# Tuning a minibinder against a Streptomyces polysaccharide lyase

The target is a polysaccharide lyase from Streptomyces, or possibly one domain of it. The site combines a patch of strands with neighboring loops, and an 83-residue minibinder meets it mainly through its first two helices.

Target sequence: MQRSDVRLLTPTTLVAALVLMTASPAHAAVEWDGDADNGGTAVFASVVCDDPSYVHQPDWNDGRGKIFGFTKAVGSERCEGLGIAGRNLTDGRTYWFGWESMTKTGNAQTVFQWKSWGTDAEQDQNYPVLMKVEDSRLKIWYVAPGEEWVSAGSVPWTPGTWNKIELGINAQASTGGSFALYVNGQLVADKHDVRTWDLKGNVPRWGTYGSTISAVESVHWVNGLKMGTARDDVDQ

Starting binder: QEEIDQEEFFAKLTEEEFEIFMNIKNKLEQMGFELNDKMMQVIYRAFGEFVEKHGKKGKISEEAVEALLAILVILLRKVEEEE

Predicted structure:
Amino acid sequence: MQRSDVRLLTPTTLVAALVLMTASPAHAAVEWDGDADNGGTAVFASVVCDDPSYVHQPDWNDGRGKIFGFTKAVGSERCEGLGIAGRNLTDGRTYWFGWESMTKTGNAQTVFQWKSWGTDAEQDQNYPVLMKVEDSRLKIWYVAPGEEWVSAGSVPWTPGTWNKIELGINAQASTGGSFALYVNGQLVADKHDVRTWDLKGNVPRWGTYGSTISAVESVHWVNGLKMGTARDDVDQ
Amino acid sequence: QEEIDQEEFFAKLTEEEFEIFMNIKNKLEQMGFELNDKMMQVIYRAFGEFVEKHGKKGKISEEAVEALLAILVILLRKVEEEE
């Protein structure tokens, strides 16, 4: 058995140098703090609530401070907060959104949309990423151009219980986009090879949406809204 | 007594009543109660009676809410003793 002591010293030196040269991650930053305590509905670019639906900011004495309550009245279609105040999003990157979510009841309702910014005439894809409560589940859908609905995942949903939501959307005008959903730390969806950015761009929408023929009220509470560069930035 | 379904119970509450319910529940948890299904049934029944008694013609008084909380503490302590 012959040993070569010279060879053992060179690799160790190179490894140490390589470790020191790794690129730092983009600084993890909360790019938007959309918590209700940070200015009420002024944190959104807009609020869309069909009369007599409304948004309010209760405090339930649980350490969350003010939360958003989106109430869709019987016979109304929606009550939603949309967009990031003072900011238009751009494609070519991943956006991470985080919030806590509770619904009063389990009746069918859309609780989140990644919605095209364009009018009906300007859009090719209305809402590429959509989250619905129905059938005792939170469901997440990919909605392709041409309104083809593709299930991307679901998780059991209990009304009256807070759930931690973390949603990453890689915004791409090509089919090279993706999105991932975590609920209470569990990976629920990890969808790839999808189009996530429409002609006029997209905007997040939180709240509750249902048909005007709905016979029931829906109420969706949202706390701790954040947008950032990485999942850890929006941790709940 | 029939078991109360949580979703049906919540659907009957106004937003003000639901907020009061959540405040009471949070205060009970802060006092150290580990609210199990049996305790939740006690809470649903007592809160349901409270809502019927204090019908909505204005804001429910803080004094009424404090009185309900005191009753619930007594009832839940009894449930703990039976377990």

All structures and binding effects here come from computation rather than experiment. Each round modifies the reference, the best design so far. Replacements are always in the binder, and the residues they contact are the target's.

## Round 1: A11K/N23M/N26A

Q: Binder Ala11 grazes target Thr105, Asn23 rests on Trp60, and Asn26 touches Asp62 and hydrogen-bonds to the Trp60 backbone. What does A11K/N23M/N26A do?

A: The combination is predicted to be beneficial and becomes the reference. Lys11 packs against Thr105, Met23 against Trp60, and Ala26 against Asp62, without the hydrogen bond. Binder Met22 also reaches Met102. Extra nonpolar contact may help, though no replacement can be credited individually.

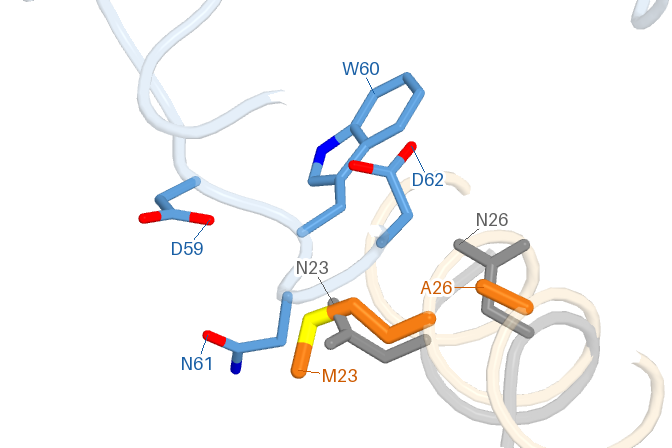
N23M and N26A near target Trp60 and Asp62, with old side chains gray, new ones orange and target residues blue. Only one of the repeated predictions is pictured each time, with dashes for its possible hydrogen bonds; the text follows the consensus of the predictions, so the two can differ.

## Round 2: Q6R/F21L

Q: In the first helix, Gln6 hydrogen-bonds to the target's Pro159 backbone. Phe21, in the second, has no consistent target contact. How does Q6R/F21L fare?

A: It is predicted to be strongly beneficial and is carried forward. Arg6 keeps the bond and adds one to Thr161, while Leu21 stays off the interface. Binder Phe10 gains packing on Pro159 and a backbone hydrogen bond to Lys104, and Glu15 reaches Val219. Either replacement might be seating the helices better.

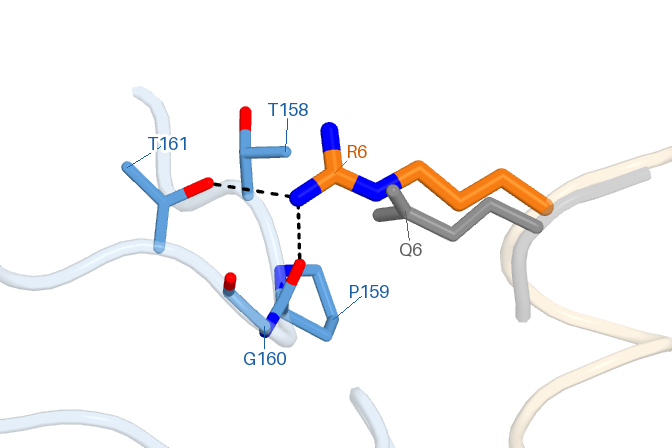
Q6R beside target Pro159 and Thr161.

## Round 3: F10I/K11R/M23F

Q: Phe10 lies against target Pro159 and Gly160, its backbone bonded to Lys104. Lys11 sits on Thr105 and Met23 on Trp60. What follows from F10I/K11R/M23F?

A: The set is predicted to be strongly deleterious. No reliable binding arrangement emerges, so there are no contacts to explain why.

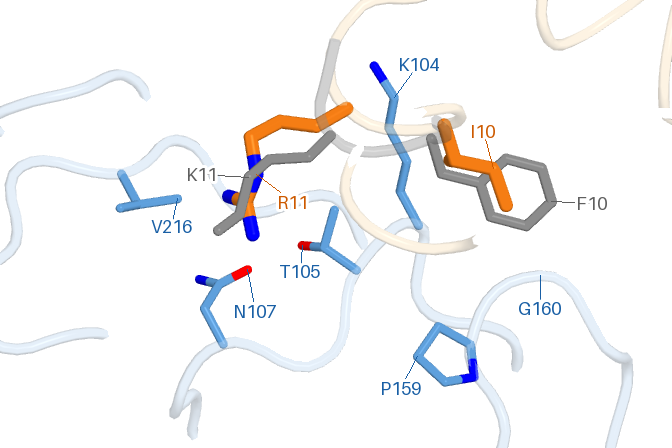
F10I and K11R near target Lys104, Thr105, Pro159 and Gly160.

## Round 4: E7L/M23E/Q30E

Q: Glu7 touches target Pro159, Met23 covers Trp60, and Gln30 hydrogen-bonds to the Asn61 backbone. What about E7L/M23E/Q30E?

A: These replacements are predicted to be strongly deleterious together. Leu7 and Glu23 keep their partners, but Glu30 disengages and Phe10 loses its bond to Lys104. Added negative charge near the target's acidic Asp59–Asp62 loop is one possible cause.

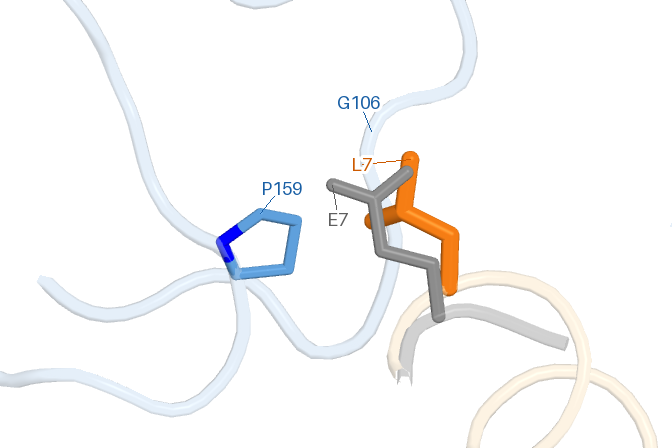
E7L next to target Gly106 and Pro159.

## Round 5: E15V

Q: Glu15, in the second helix, hydrogen-bonds to target Tyr54, His56 and Thr71 and packs against Val219. What is the effect of E15V?

A: Valine is predicted to be beneficial, giving a new reference. It retains only the Val219 contact. Binder Glu19 now packs on His56, while Arg6 loses its bond to Pro159. Glutamate's hydrogen bonds may not have repaid the cost of shedding water, whereas valine suits a nonpolar neighbor.

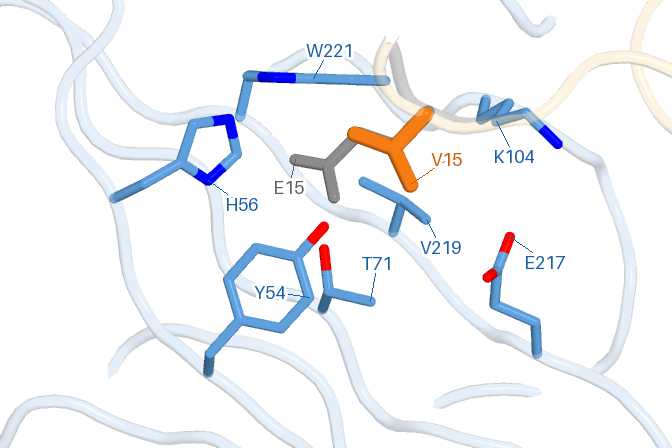
E15V among target Tyr54, His56, Thr71 and Val219.

## Round 6: R6M/T14S

Q: Arg6 now only brushes target Thr158, Pro159 and Thr161, and Thr14, between the helices, skims Lys104. Does R6M/T14S matter?

A: The pair is predicted to be neutral, so the reference stays. Met6 packs on Thr158 and Ser14 remains marginal, suggesting that neither position bears much load.

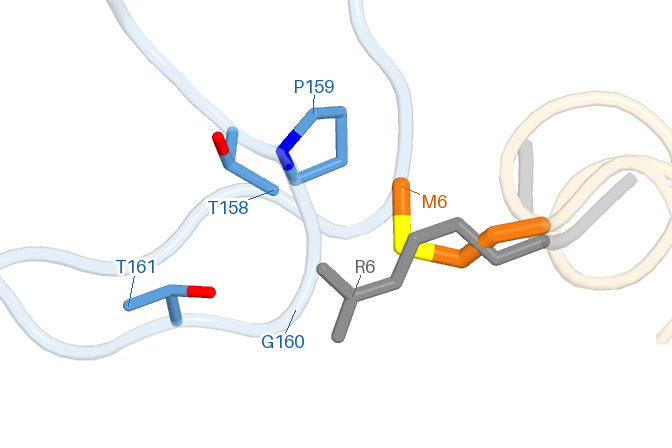
R6M beside target Thr158, Pro159 and Thr161.

## Round 7: R6M/K11R

Q: With Arg6 loosely against the target's Pro159 loop and Lys11 on Thr105, what does R6M/K11R bring?

A: This is predicted to be neutral and is not kept. Met6 again finds Thr158, Arg11 just grazes Lys104 and Thr105, and Phe10 slips off Gly160. Small gains and losses may cancel.

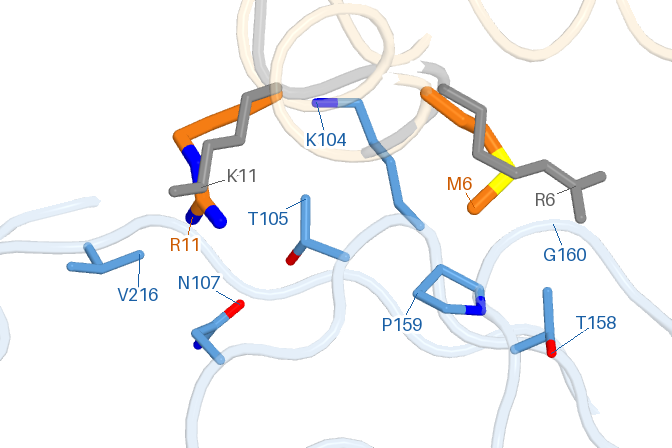
R6M and K11R near target Thr158, Pro159, Lys104 and Thr105.

## Round 8: F10L/E16Y/E19F

Q: Phe10 packs on target Pro159 and Gly160, and Glu16 hardly reaches Tyr54. Glu19 hydrogen-bonds to His56 and Trp221 and lies against Pro58 and Trp60. How does F10L/E16Y/E19F perform?

A: The trio is predicted to be strongly deleterious. Leu10 keeps only its backbone bond to Lys104, Tyr16 finds no lasting partner, and Phe19 touches just Trp60. Losses at positions 10 and 19 probably outweigh small gains elsewhere.

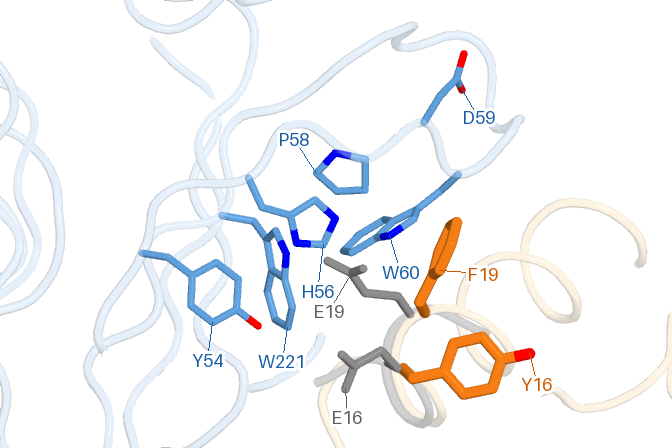
E19F and E16Y near target Tyr54, His56, Trp60 and Trp221.

## Round 9: R6M/F18W/E19M

Q: Arg6 skims target Pro159, Phe18 nestles against Met102, Lys104 and Trp221, and Glu19 bridges His56 and Trp221. What comes of R6M/F18W/E19M?

A: The result is predicted to be strongly deleterious. Met6 packs on Thr158 and Pro159, and Trp18 adds Trp60 to its partners. Met19 touches Pro58, Trp60 and Trp221 but loses the hydrogen bonds, which the extra packing apparently cannot replace.

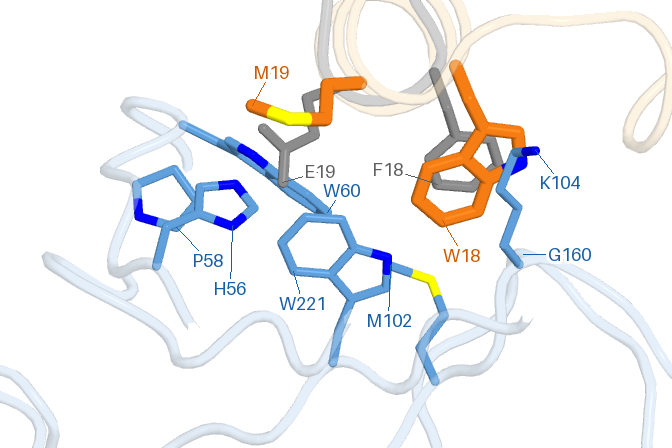
F18W and E19M among target His56, Trp60, Met102 and Trp221.

## Round 10: F18M

Q: Phe18 contacts target Met102, Lys104 and Trp221. What does F18M do alone?

A: Methionine is predicted to be neutral, and the reference keeps Phe18. Met18 holds Lys104 and Trp221 but not Met102, while Arg6 regains its Pro159 bond. A sizable nonpolar side chain seems sufficient here, even without a ring.

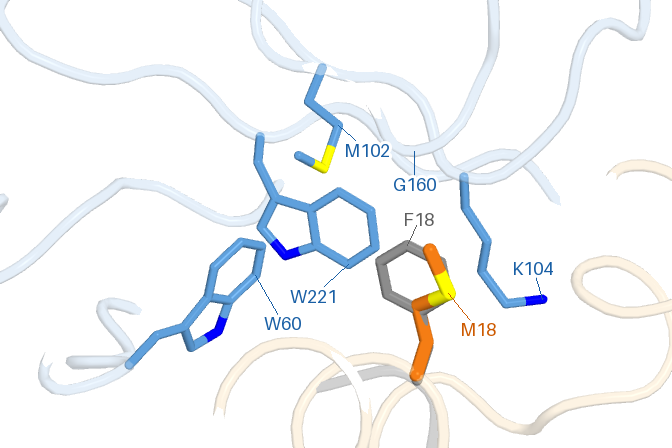
F18M against target Met102, Lys104 and Trp221.

## Round 11: E19K

Q: Glu19 hydrogen-bonds to target His56 and Trp221. How does the charge reversal E19K play out?

A: It is predicted to be strongly deleterious. Lys19 touches only Trp60. Glu7 gains Thr105, but Phe10 leaves Gly160 and Phe18 leaves Met102. The likely problem is that lysine cannot accept hydrogen bonds from the ring NH groups of histidine and tryptophan.

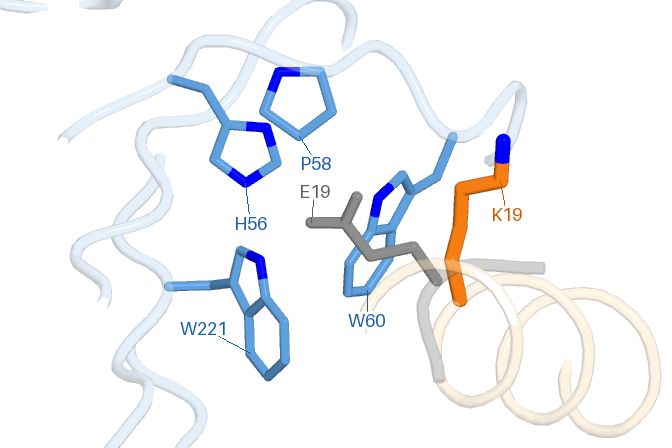
E19K facing target His56, Trp60 and Trp221.

## Round 12: F18V/E19Q

Q: Phe18 and Glu19 both meet target Trp221, the former also touching Met102 and the latter His56. What happens with F18V/E19Q?

A: Together they are predicted to be strongly deleterious. Val18 misses Met102, Gln19 bonds to His56 but not Trp221, and Phe10 loses its Lys104 bond. Reduced bulk, the missing carboxylate, or both could be responsible.

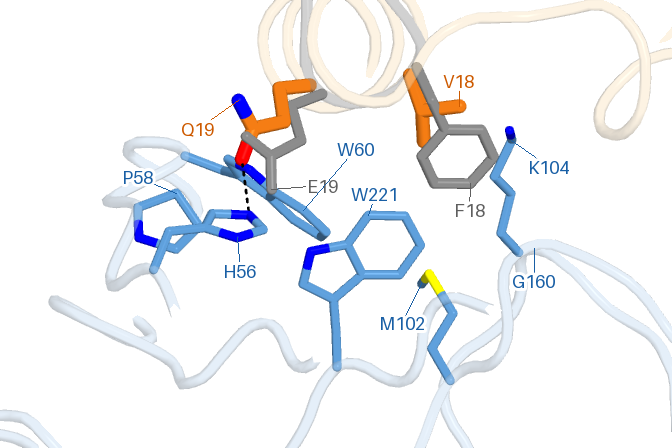
F18V and E19Q near target His56, Met102, Lys104 and Trp221.

## Round 13: F18D/E19D/M23F

Q: Phe18 packs by target Met102, Glu19 bonds to His56 and Trp221, and Met23 lies on Trp60. Where does F18D/E19D/M23F lead?

A: This set is predicted to be strongly deleterious, with no dependable complex to inspect. Asp18 would put charge in a largely nonpolar spot and Asp19 may be too short, but both explanations are conjecture.

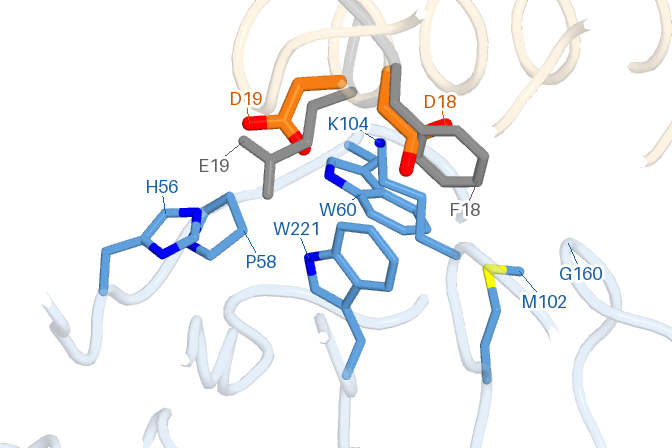
F18D and E19D, laid onto the reference's pose, near target His56, Met102 and Trp221.

## Round 14: E19F

Q: Glu19 sits among target His56, Pro58, Trp60 and Trp221. What does E19F do by itself?

A: Phenylalanine is predicted to be strongly deleterious, enough to account for round 8. It contacts only Trp60. Despite the aromatic surroundings, this position appears to need a hydrogen-bond acceptor.

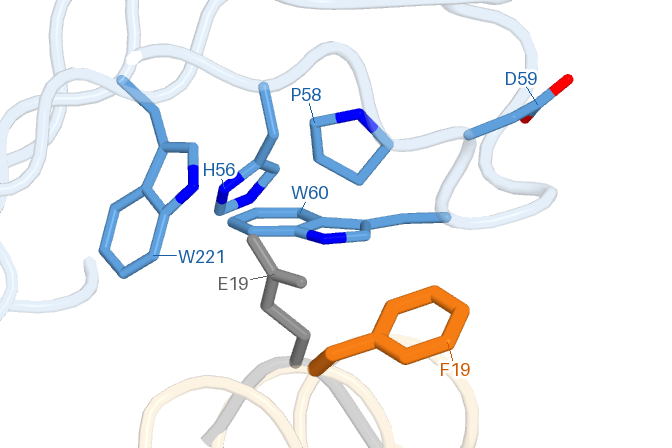
E19F beside target His56, Pro58, Trp60 and Trp221.

## Round 15: Q30T

Q: Gln30 hydrogen-bonds to the target's Asn61 backbone. What is the consequence of Q30T?

A: The replacement is predicted to be neutral and is not adopted. Thr30 makes no persistent contact, so this peripheral bond seems dispensable, and its loss alone probably does not explain round 4.

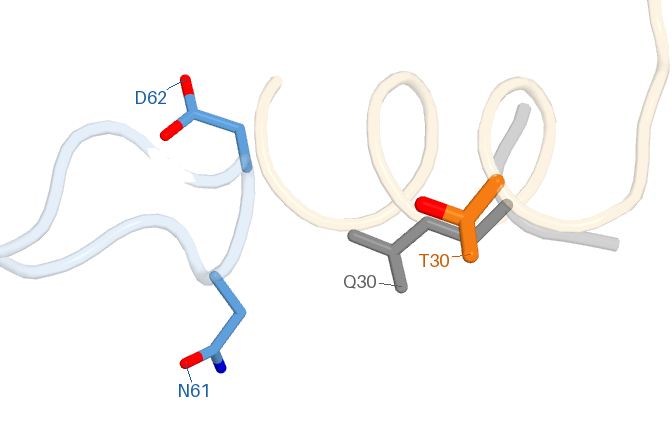
Q30T near target Asn61 and Asp62.

## The resulting design

The best design is the round 5 reference, carrying Q6R/A11K/E15V/F21L/N23M/N26A. It is predicted to bind far better than the start, with a confidently modelled interface.

Final binder: QEEIDREEFFKKLTVEEFEILMMIKAKLEQMGFELNDKMMQVIYRAFGEFVEKHGKKGKISEEAVEALLAILVILLRKVEEEE

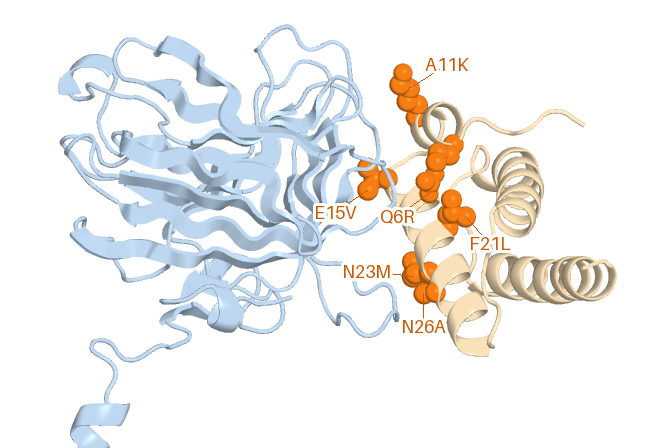
The final complex, with the target pale blue, the binder pale orange and side chains that differ from the start as orange spheres.

## What this target wants

Above all, the predictions favor glutamate at binder position 19, hydrogen-bonded to target His56 and Trp221. Lysine and phenylalanine each do much worse there, as does every combination that replaces it.

Around that anchor, they favor nonpolar side chains: valine at 15 against target Val219, phenylalanine or methionine at 18 against Lys104 and Trp221, and methionines at 22 and 23 on Trp60. Binder Phe10 covers target Pro159 and Gly160, and its backbone, like that of Leu13, bonds to Lys104. Binder positions 6, 11, 14 and 30 look more forgiving.

Shrinking Phe10 or Phe18 to a branched side chain, or putting glutamate or phenylalanine at 23, is best avoided, although that evidence comes only from combined replacements.